# An antibody against Avibacterium pyruvate kinase

The target, from Avibacterium pyruvate kinase (possibly a single domain): MLAEIPEIAQEEDIATLSDLKIYIVGMKDKIDDPLVQDKIEQLEEEMVASKEPKILILLGEKESDQSKAKVYFGEACDAGSQEGCDKYRELNEKGVK

The starting antibody Fv: VH: EVQLQESGAELMKPGASVKISCKATGYFFTYFDMEWIKQRPGHSLEWIGEIEPGDGKTYYNEKVKGKVTFTADASSNTAYMQLSSLTSEDSAVYYCARENGPLDYWGQGTTLTVSS VL: DIELTQSPATLSVTPGDSVSLSCRASQSFSGELHWYQQKSHESPRLLIKYASTLMSGIPSRFSGSGSGTDFTLSINSVETEDFGVYFCQQSVSLPYTFGGGTKLDIK

The two are predicted to dock like this:
């Protein structure tokens, strides 16, 4: 178990704890175990609560629902990310509600 | 920290016009649409319309057609709502609110009283 | 226009009770339904977005559910700070509309 952590980090170019969290949340739809899905959803909620711009942008980019993606980008904008602001406005101008 | 600061309470006579301001701080004013909401005593919340501050586009509830005009000043981060031909039915609290999907931040409200 | 009907109009409870507030839409939509709390002499505050997503800083005793035409706000173990009026709002189409509100009162 502990010996596997470095191998996981090398495999996916996971350089930060934030990148690891995004990788785990991205696996949500690939896992059938309800207990694991509950833990992933809990992690996702914690990531949103962090208000870190990089996390919010990555969450928005992974989100398939454009309305939810737009909201993540707006929150990234509020956290000081110009990239978040630009992505938010692009979706808003397309008429995404 | 996102904040919306509205102008102070207004006491007006029927037939007059009034302009309510909403100053935005703590976010990029032109990136988010601004909504205006009316709340009369004993009534629910009523959407008046919205303005896109970046290009000045406006959308009004049909129920307020001809009553209301929205403007925005990007240099001062301030949105404005003008109400004309005031009647007692215009007596209400008026809120500005920022749209980010839902209305995530609200002004403190401006109380308008129209008395004969 | 999409009409939102909230029920009950008033709900009287003792702190510690669990409650559910109903919002029914006149037209079906996928989940662009938001919940706000308004305490006496205050502006509305966003609690839940998109039917079920709890806003940051809102206590976990609040939850939202529903889709289509029937939406519910639930409060598990009401606290004294929860008393006030609750509104639902749709952002599916213009004009945006609000429900009539449910007043949560102390019994």
């Amino acid at each position: 178990m502990l010996a596997e952590i470095p191998e996981i980090a090398q495999e996916e170019d996971i350089a930060t704890l934030s990148d690891l969290k995004i990788y785990i949340v991205g696996m949500k739809d690939k896992i059938d175990d309800p207990l694991v899905q509950d833990k992933i959803e809990q992690l996702e909620e914690e990531m949103v609560a962090s208000k870190e711009p990089k996390i919010l942008i990555l969450l928005g980019e992974k989100e398939s629902d454009q309305s939810k993606a737009k909201v993540y980008f707006g929150e990234a904008c509020d956290a000081g990310s110009q990239e978040g602001c630009d992505k938010y406005r692009e979706l808003n101008e397309k008429g995404v509600k | 920290e996102v904040q919306l600061q509205e102008s102070g309470a207004e006491l007006m006579k029927p037939g007059a016009s009034v302009k309510i301001s909403c100053k935005a701080t703590g976010y990029f004013f032109t990136y988010f649409d601004m909504e205006w909401i009316k709340q009369r005593p004993g009534h629910s919340l009523e959407w008046i319309g919205e303005i896109e501050p970046g290009d000045g586009k406006t959308y009004y509830n049909e129920k307020v057609k001809g009553k209301v005009t929205f403007t925005a000043d990007a240099s001062s981060n301030t949105a404005y709502m003008q109400l004309s031909s005031l009647t007692s039915e215009d007596s209400a609290v008026y809120y500005c609110a920022r749209e980010n999907g839902p209305l995530d931040y609200w002004g403190q409200g401006t109380t308008l009283t129209v008395s004969s | 226009d999409i009409e939102l009907t909230q029920s009950p109009a008033t709900l009287s409870v003792t702190p510690g009770d669990s409650v559910s507030l109903s919002c029914r839409a006149s037209q079906s939509f996928s989940g662009e339904l938001h919940w706000y709390q308004q305490k006496s002499h205050e502006s509305p505050r966003l609690l839940i977005k998109y039917a079920s997503t709890l806003m940051s800083g809102i206590p976990s005793r609040f939850s939202g559910s529903g889709s289509g035409t029937d939406f519910t706000l639930s409060i598990n173990s009401v606290e004294t700070e929860d008393f006030g009026v609750y509104f639902c709002q749709q952002s599916v189409s213009l004009p945006y509309t609000f429900g009539g509100g449910t007043k949560l009162d102390i019994k």

The site is a mostly helical surface running from target Lys68 to Asn92, with Lys97 in a loop. Antibody residues are marked heavy or light and numbered sequentially along each chain. Every structure and verdict here comes from computation, and none from measurement.

## The loops over the helical face

Heavy Arg98 forms a salt bridge with target Asp78, and light Leu94 grazes target Lys97. Is predicted binding enhanced by changing heavy arginine 98 to glycine and light leucine 94 to alanine?

Result: No, it is greatly diminished. The mutant cannot be placed on the target with confidence. Losing the salt bridge is a plausible cause, but the two edits cannot be separated.

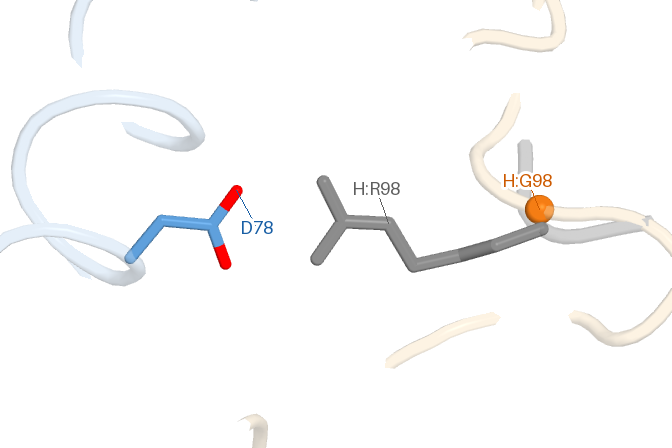
Heavy arginine 98 to glycine, overlaid on the earlier pose near target Asp78, with the old side chain gray, the new one orange and target residues blue. Dashes in these pictures mark polar contacts in a single prediction; only those that persist from model to model count as bonds in the text.

Heavy Tyr31 hydrogen-bonds to target Gln82 and Asp86 and rests against Cys85 and Arg89. What does heavy tyrosine 31 to aspartate do to predicted affinity?

Result: It reduces it sharply, and no reliable pose emerges. Aspartate probably offers too little packing surface, and its charge may be unwelcome near target Asp86.

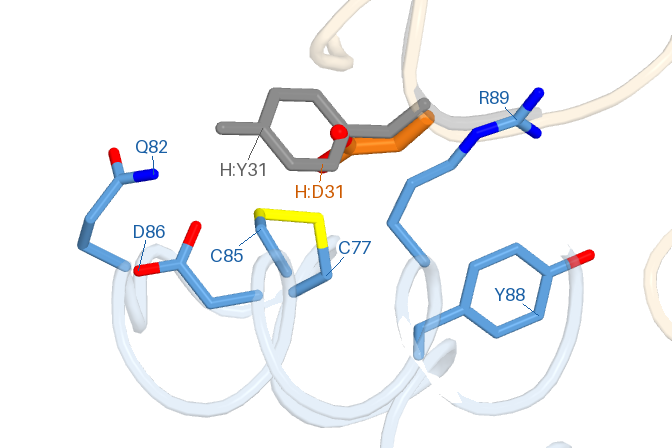
Heavy tyrosine 31 to aspartate, overlaid on the earlier pose near target Gln82, Cys85, Asp86 and Arg89.

Light Tyr50 lies against target Val71. Does the light tyrosine 50 to aspartate mutant gain or lose predicted affinity?

Result: It loses a great deal, and its placement becomes uncertain. A short, charged side chain is likely a poor cover for a hydrophobic valine.

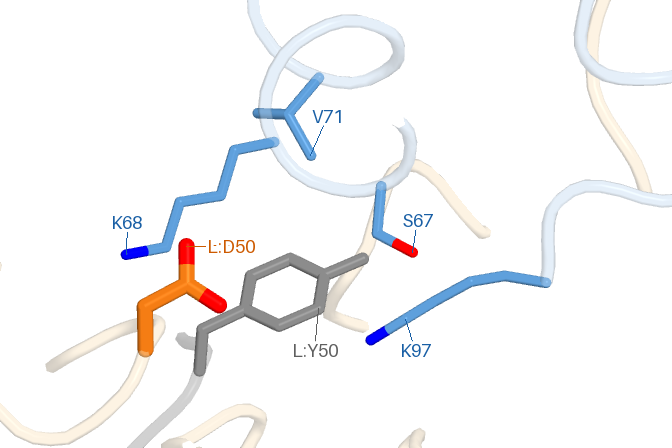
Light tyrosine 50 to aspartate, with target Lys68 and Val71.

Beside heavy Tyr31 and its contacts from target Gln82 to Arg89, heavy Phe32 covers target Gly74, Cys77 and Tyr88. Would heavy tyrosine 31 to threonine, with heavy phenylalanine 32 to leucine, make the binder better?

Result: Probably not; it looks far worse, with no dependable pose. Removing two neighboring rings may strip away too much packing, though neither edit can be blamed individually.

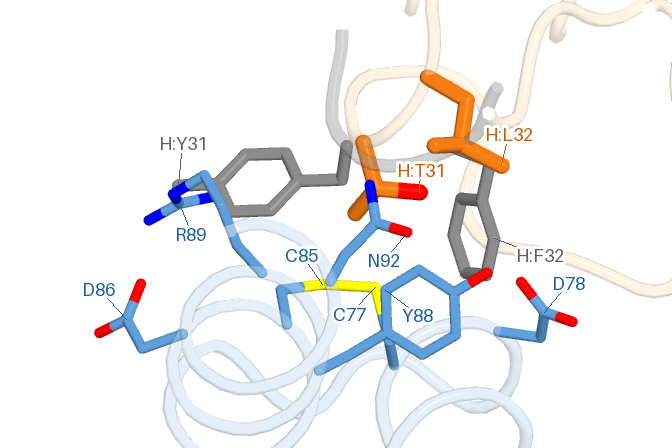
Heavy tyrosine 31 to threonine and phenylalanine 32 to leucine, with target Cys77, Cys85, Tyr88 and Arg89.

## Around target Lys68, Asn92 and Lys97

Light Tyr96 only brushes target Lys97. With light tyrosine 96 to phenylalanine, is the binder predicted to become less sticky?

Result: Yes, much less sticky, and the pose is no longer trustworthy. So faint a contact does not explain such a cost for one hydroxyl group.

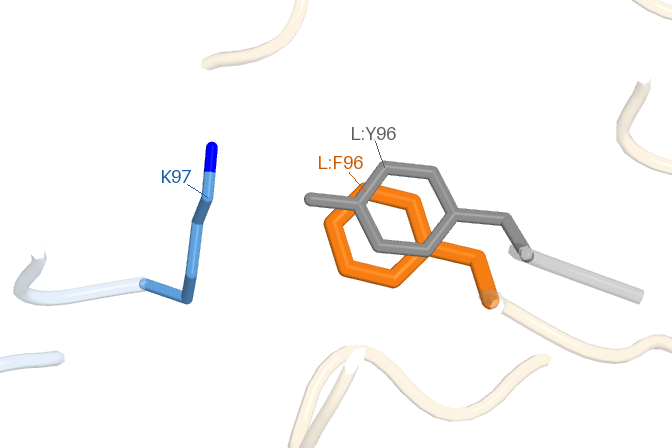
Light tyrosine 96 to phenylalanine, with target Lys97.

Light Gly31 has no lasting contact with the target. Is predicted binding enhanced by light glycine 31 to aspartate?

Result: Yes, enhanced, and this mutant becomes the best design so far. The aspartate forms a salt bridge with target Lys68, a likely source of the gain. Elsewhere, heavy Glu99 pairs with target Lys97, while heavy Tyr31 trades its hydrogen bonds to target Gln82 and Asp86 for a backbone bond to Asn92.

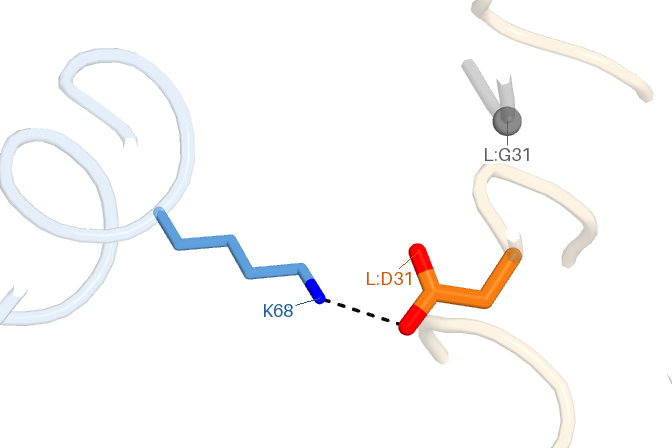
Light glycine 31 to aspartate, with target Lys68.

Heavy Tyr31 now has that backbone bond and still leans on target Cys85 and Arg89. What does heavy tyrosine 31 to phenylalanine do to predicted affinity?

Result: It reduces it. The new ring keeps those contacts and adds target Cys77 and Tyr88, and heavy Val2 reaches target Asp78, but light Tyr50 leaves target Val71. Perhaps the antibody shifts unfavorably; touching more residues need not mean fitting better.

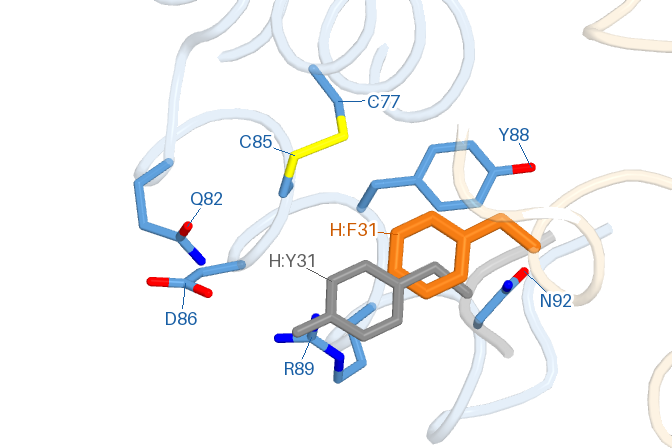
Heavy tyrosine 31 to phenylalanine, with target Cys77, Cys85, Tyr88, Arg89 and Asn92.

Heavy Asp33 hydrogen-bonds to target Asn92 and now makes a salt bridge with Lys97. Does the heavy aspartate 33 to tyrosine mutant gain or lose predicted affinity?

Result: Neither; it is about unchanged, and Asp33 stays. The ring lies against both target residues, and light Tyr96 gains a hydrogen bond to target Lys97. These contacts seem to compensate for the polar ones given up.

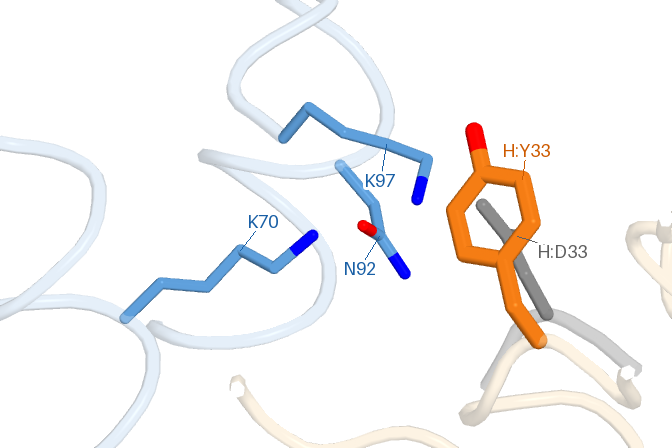
Heavy aspartate 33 to tyrosine, with target Asn92 and Lys97.

In the best design so far, light Tyr96 still just grazes target Lys97. Would light tyrosine 96 to aspartate make the binder better?

Result: Probably not; it looks worse. Despite its opposite charge, the aspartate makes no steady contact with the lysine, and light Tyr50 loses its hold on target Val71.

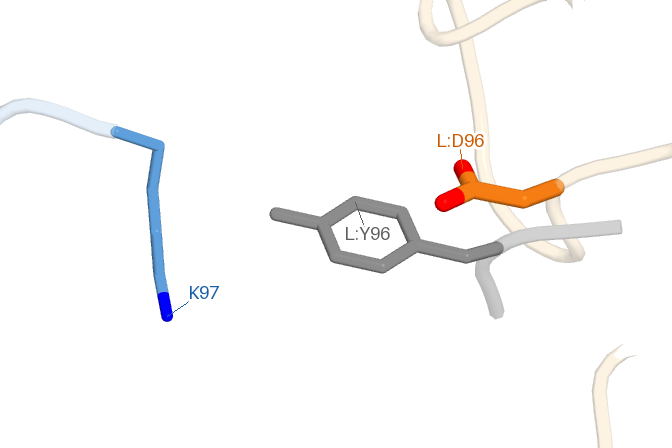
Light tyrosine 96 to aspartate, with target Lys97.

If that same glancing residue is edited differently, light tyrosine 96 to asparagine, is the binder predicted to become less sticky?

Result: Yes, far less sticky. Asparagine finds no stable partner on the target, and heavy Glu99 loses its salt bridge to target Lys97. Since phenylalanine, aspartate and asparagine all fare badly, the whole tyrosine may be needed to support the surrounding loops.

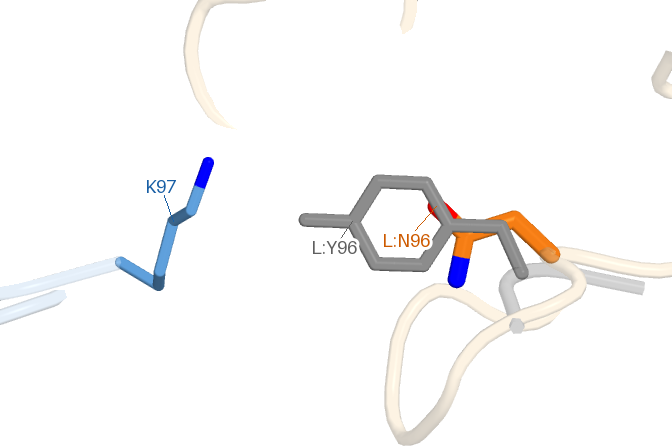
Light tyrosine 96 to asparagine, with target Lys97.

## Around target Cys85 and Asp78

Heavy Phe28 sits against target Cys77 and Cys85. Is predicted binding enhanced by heavy phenylalanine 28 to leucine?

Result: Yes, enhanced, and the edit joins light Asp31 in the best design so far. Leucine touches only Cys85. A smaller hydrophobic group may settle there more comfortably, though the contacts alone do not explain the gain.

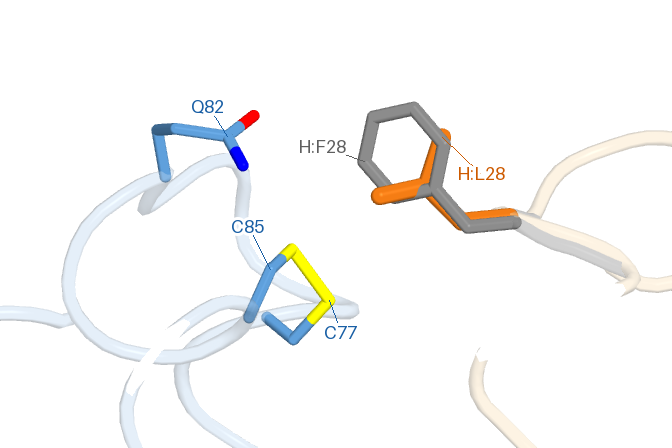
Heavy phenylalanine 28 to leucine, with target Cys77 and Cys85.

Heavy Tyr105 makes only a passing contact with target Asp78. What does heavy tyrosine 105 to threonine do to predicted affinity?

Result: It leaves it essentially alone, and the edit is not kept. Threonine makes no regular target contact, which suggests that the ring contributes little.

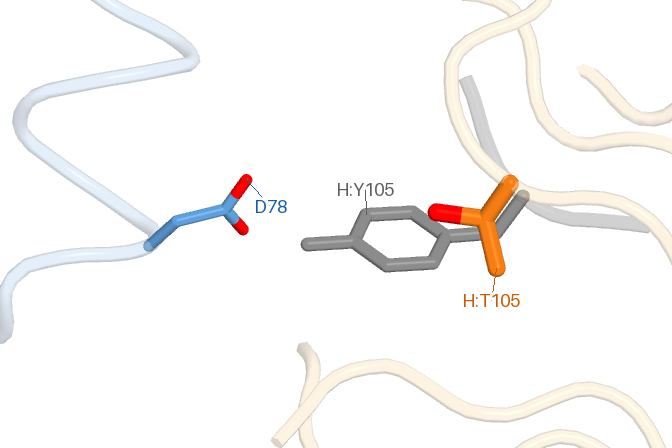
Heavy tyrosine 105 to threonine, with target Asp78.

Heavy Arg98 remains paired with target Asp78. Does the heavy arginine 98 to tyrosine mutant gain or lose predicted affinity?

Result: It loses heavily, with no convincing pose. As with glycine, the positive charge is gone, and bulk apparently cannot replace it. The arginine may also offset heavy Asp104, whose negative charge lies close to that of target Asp78.

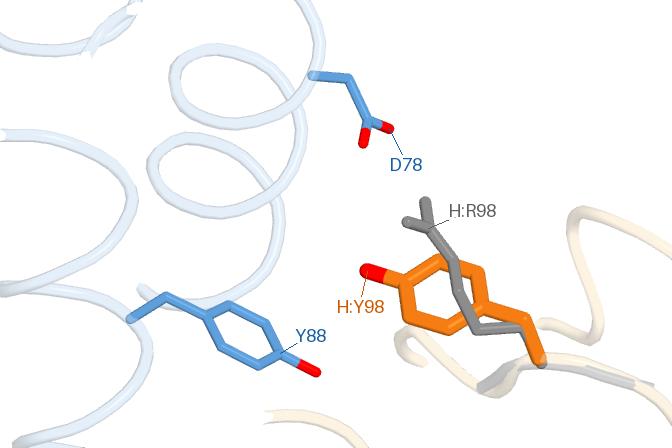
Heavy arginine 98 to tyrosine, overlaid on the earlier pose near target Asp78 and Tyr88.

## From target Lys97 to Val71, Cys85 and Lys68

Heavy Glu50 has a salt bridge with target Lys97, and heavy Gly101 scarcely reaches target Val71. Would heavy glutamate 50 to tryptophan, with heavy glycine 101 to serine, make the binder better?

Result: Probably, yes, and both edits enter the best design so far. Tryptophan rests against Lys97, whose long aliphatic chain can suit a ring, and serine meets Val71. Heavy Asn100 moves its hydrogen bond from the backbone of target Val71 to that of Gly74, and heavy Tyr31 regains target Asp86. Meanwhile, heavy Phe32 leaves target Gly74 and heavy Glu99 releases target Lys97. Added packing may outweigh the lost salt bridges, but neither edit can claim the credit alone.

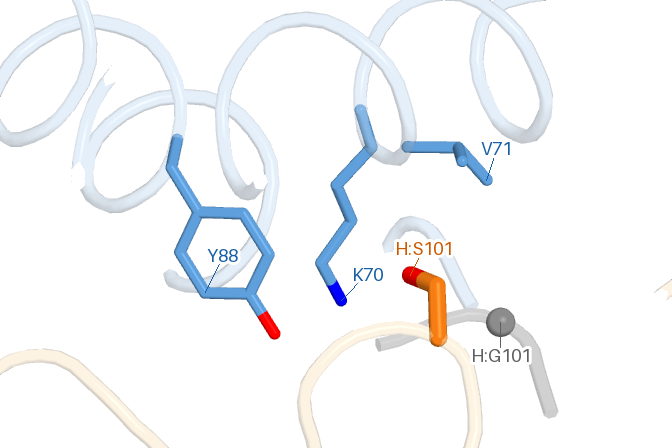
Heavy glycine 101 to serine, with target Lys70, Val71 and Tyr88.

Heavy Leu28 rests on target Cys85. With heavy leucine 28 to valine, is the binder predicted to become less sticky?

Result: Yes, far less sticky, and no clear pose is found. Valine is hydrophobic too, but it may be too short, or its branch next to the backbone may distort the loop.

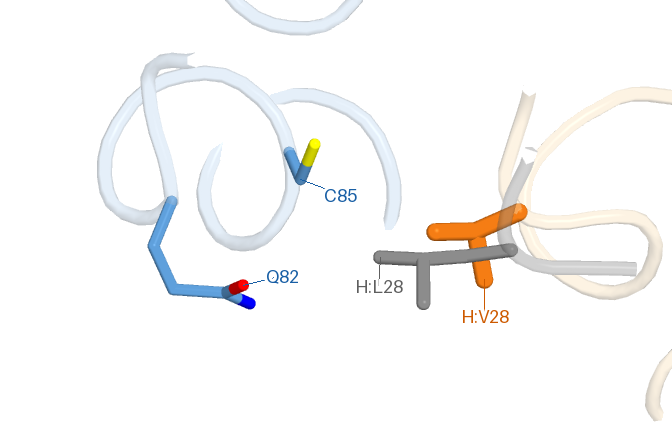
Heavy leucine 28 to valine, with target Gln82 and Cys85.

Heavy Asp55 has no steady target contact, while light Asp31 pairs with target Lys68. Is predicted binding enhanced by heavy aspartate 55 to serine together with light aspartate 31 to glycine?

Result: No, it is essentially unaltered, so both aspartates stay. Neither new residue holds on to the target. The Lys68 salt bridge may matter less in this improved design, or the serine may mask its loss.

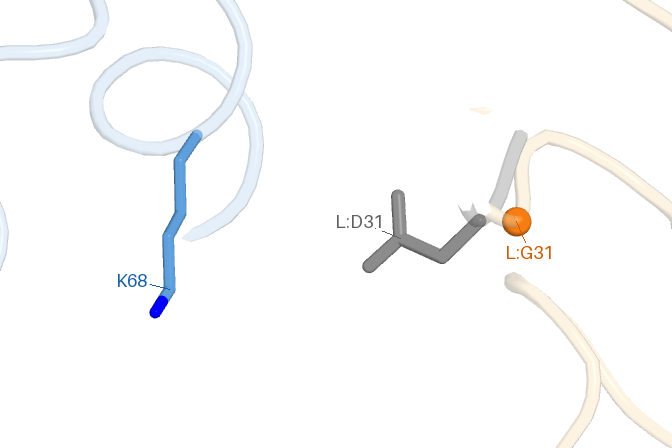
Light aspartate 31 to glycine, with target Lys68.

Heavy Leu28 still covers target Cys85. What does heavy leucine 28 to threonine do to predicted affinity?

Result: It reduces it greatly, leaving the pose unresolved. Threonine shares valine's short, branched shape, whereas leucine and phenylalanine both reach farther, so shape is the likelier problem than polarity.

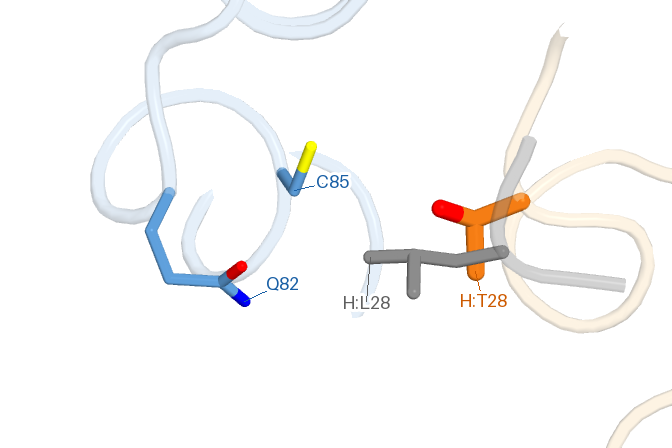
Heavy leucine 28 to threonine, with target Gln82 and Cys85.

## What this surface asks of a binder

The best design overall carries light Asp31 and heavy Leu28, Trp50 and Ser101: VH: EVQLQESGAELMKPGASVKISCKATGYLFTYFDMEWIKQRPGHSLEWIGWIEPGDGKTYYNEKVKGKVTFTADASSNTAYMQLSSLTSEDSAVYYCARENSPLDYWGQGTTLTVSS VL: DIELTQSPATLSVTPGDSVSLSCRASQSFSDELHWYQQKSHESPRLLIKYASTLMSGIPSRFSGSGSGTDFTLSINSVETEDFGVYFCQQSVSLPYTFGGGTKLDIK

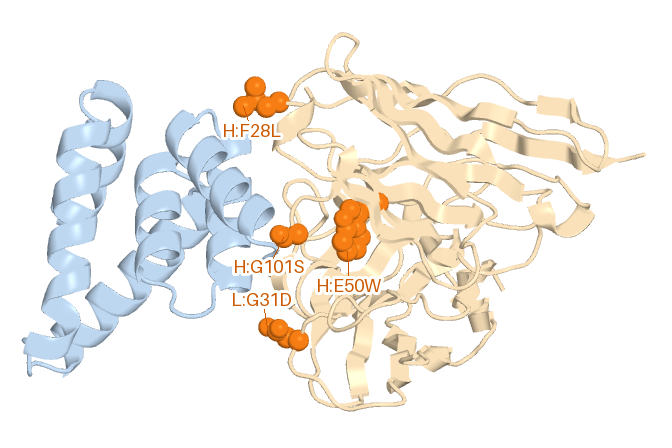
The whole final complex, with the target pale blue, the binder pale orange and side chains that differ from the start as orange spheres.

This design is predicted to bind far better than the starting antibody, although confidence in its modelled interface is only moderate.

The predictions favor a positive charge at heavy 98, facing target Asp78, and hydrophobic cover for target Cys77, Cys85 and Tyr88. That cover comes from heavy Leu28, Tyr31 and Phe32, the last never edited alone. They also favor tyrosine at light 50, over target Val71, and at light 96, despite its slight contact. Heavy Trp50 and Ser101 help as a pair, and an acid at light 31 suits target Lys68 but may be dispensable. Heavy 33 accepts aspartate or tyrosine, and heavy 105 tyrosine or threonine.

The predictions argue against short, branched residues at heavy 28, removing the charge at heavy 98, and replacing the tyrosines at heavy 31, light 50 or light 96. At heavy 31 and light 96, even phenylalanine falls short.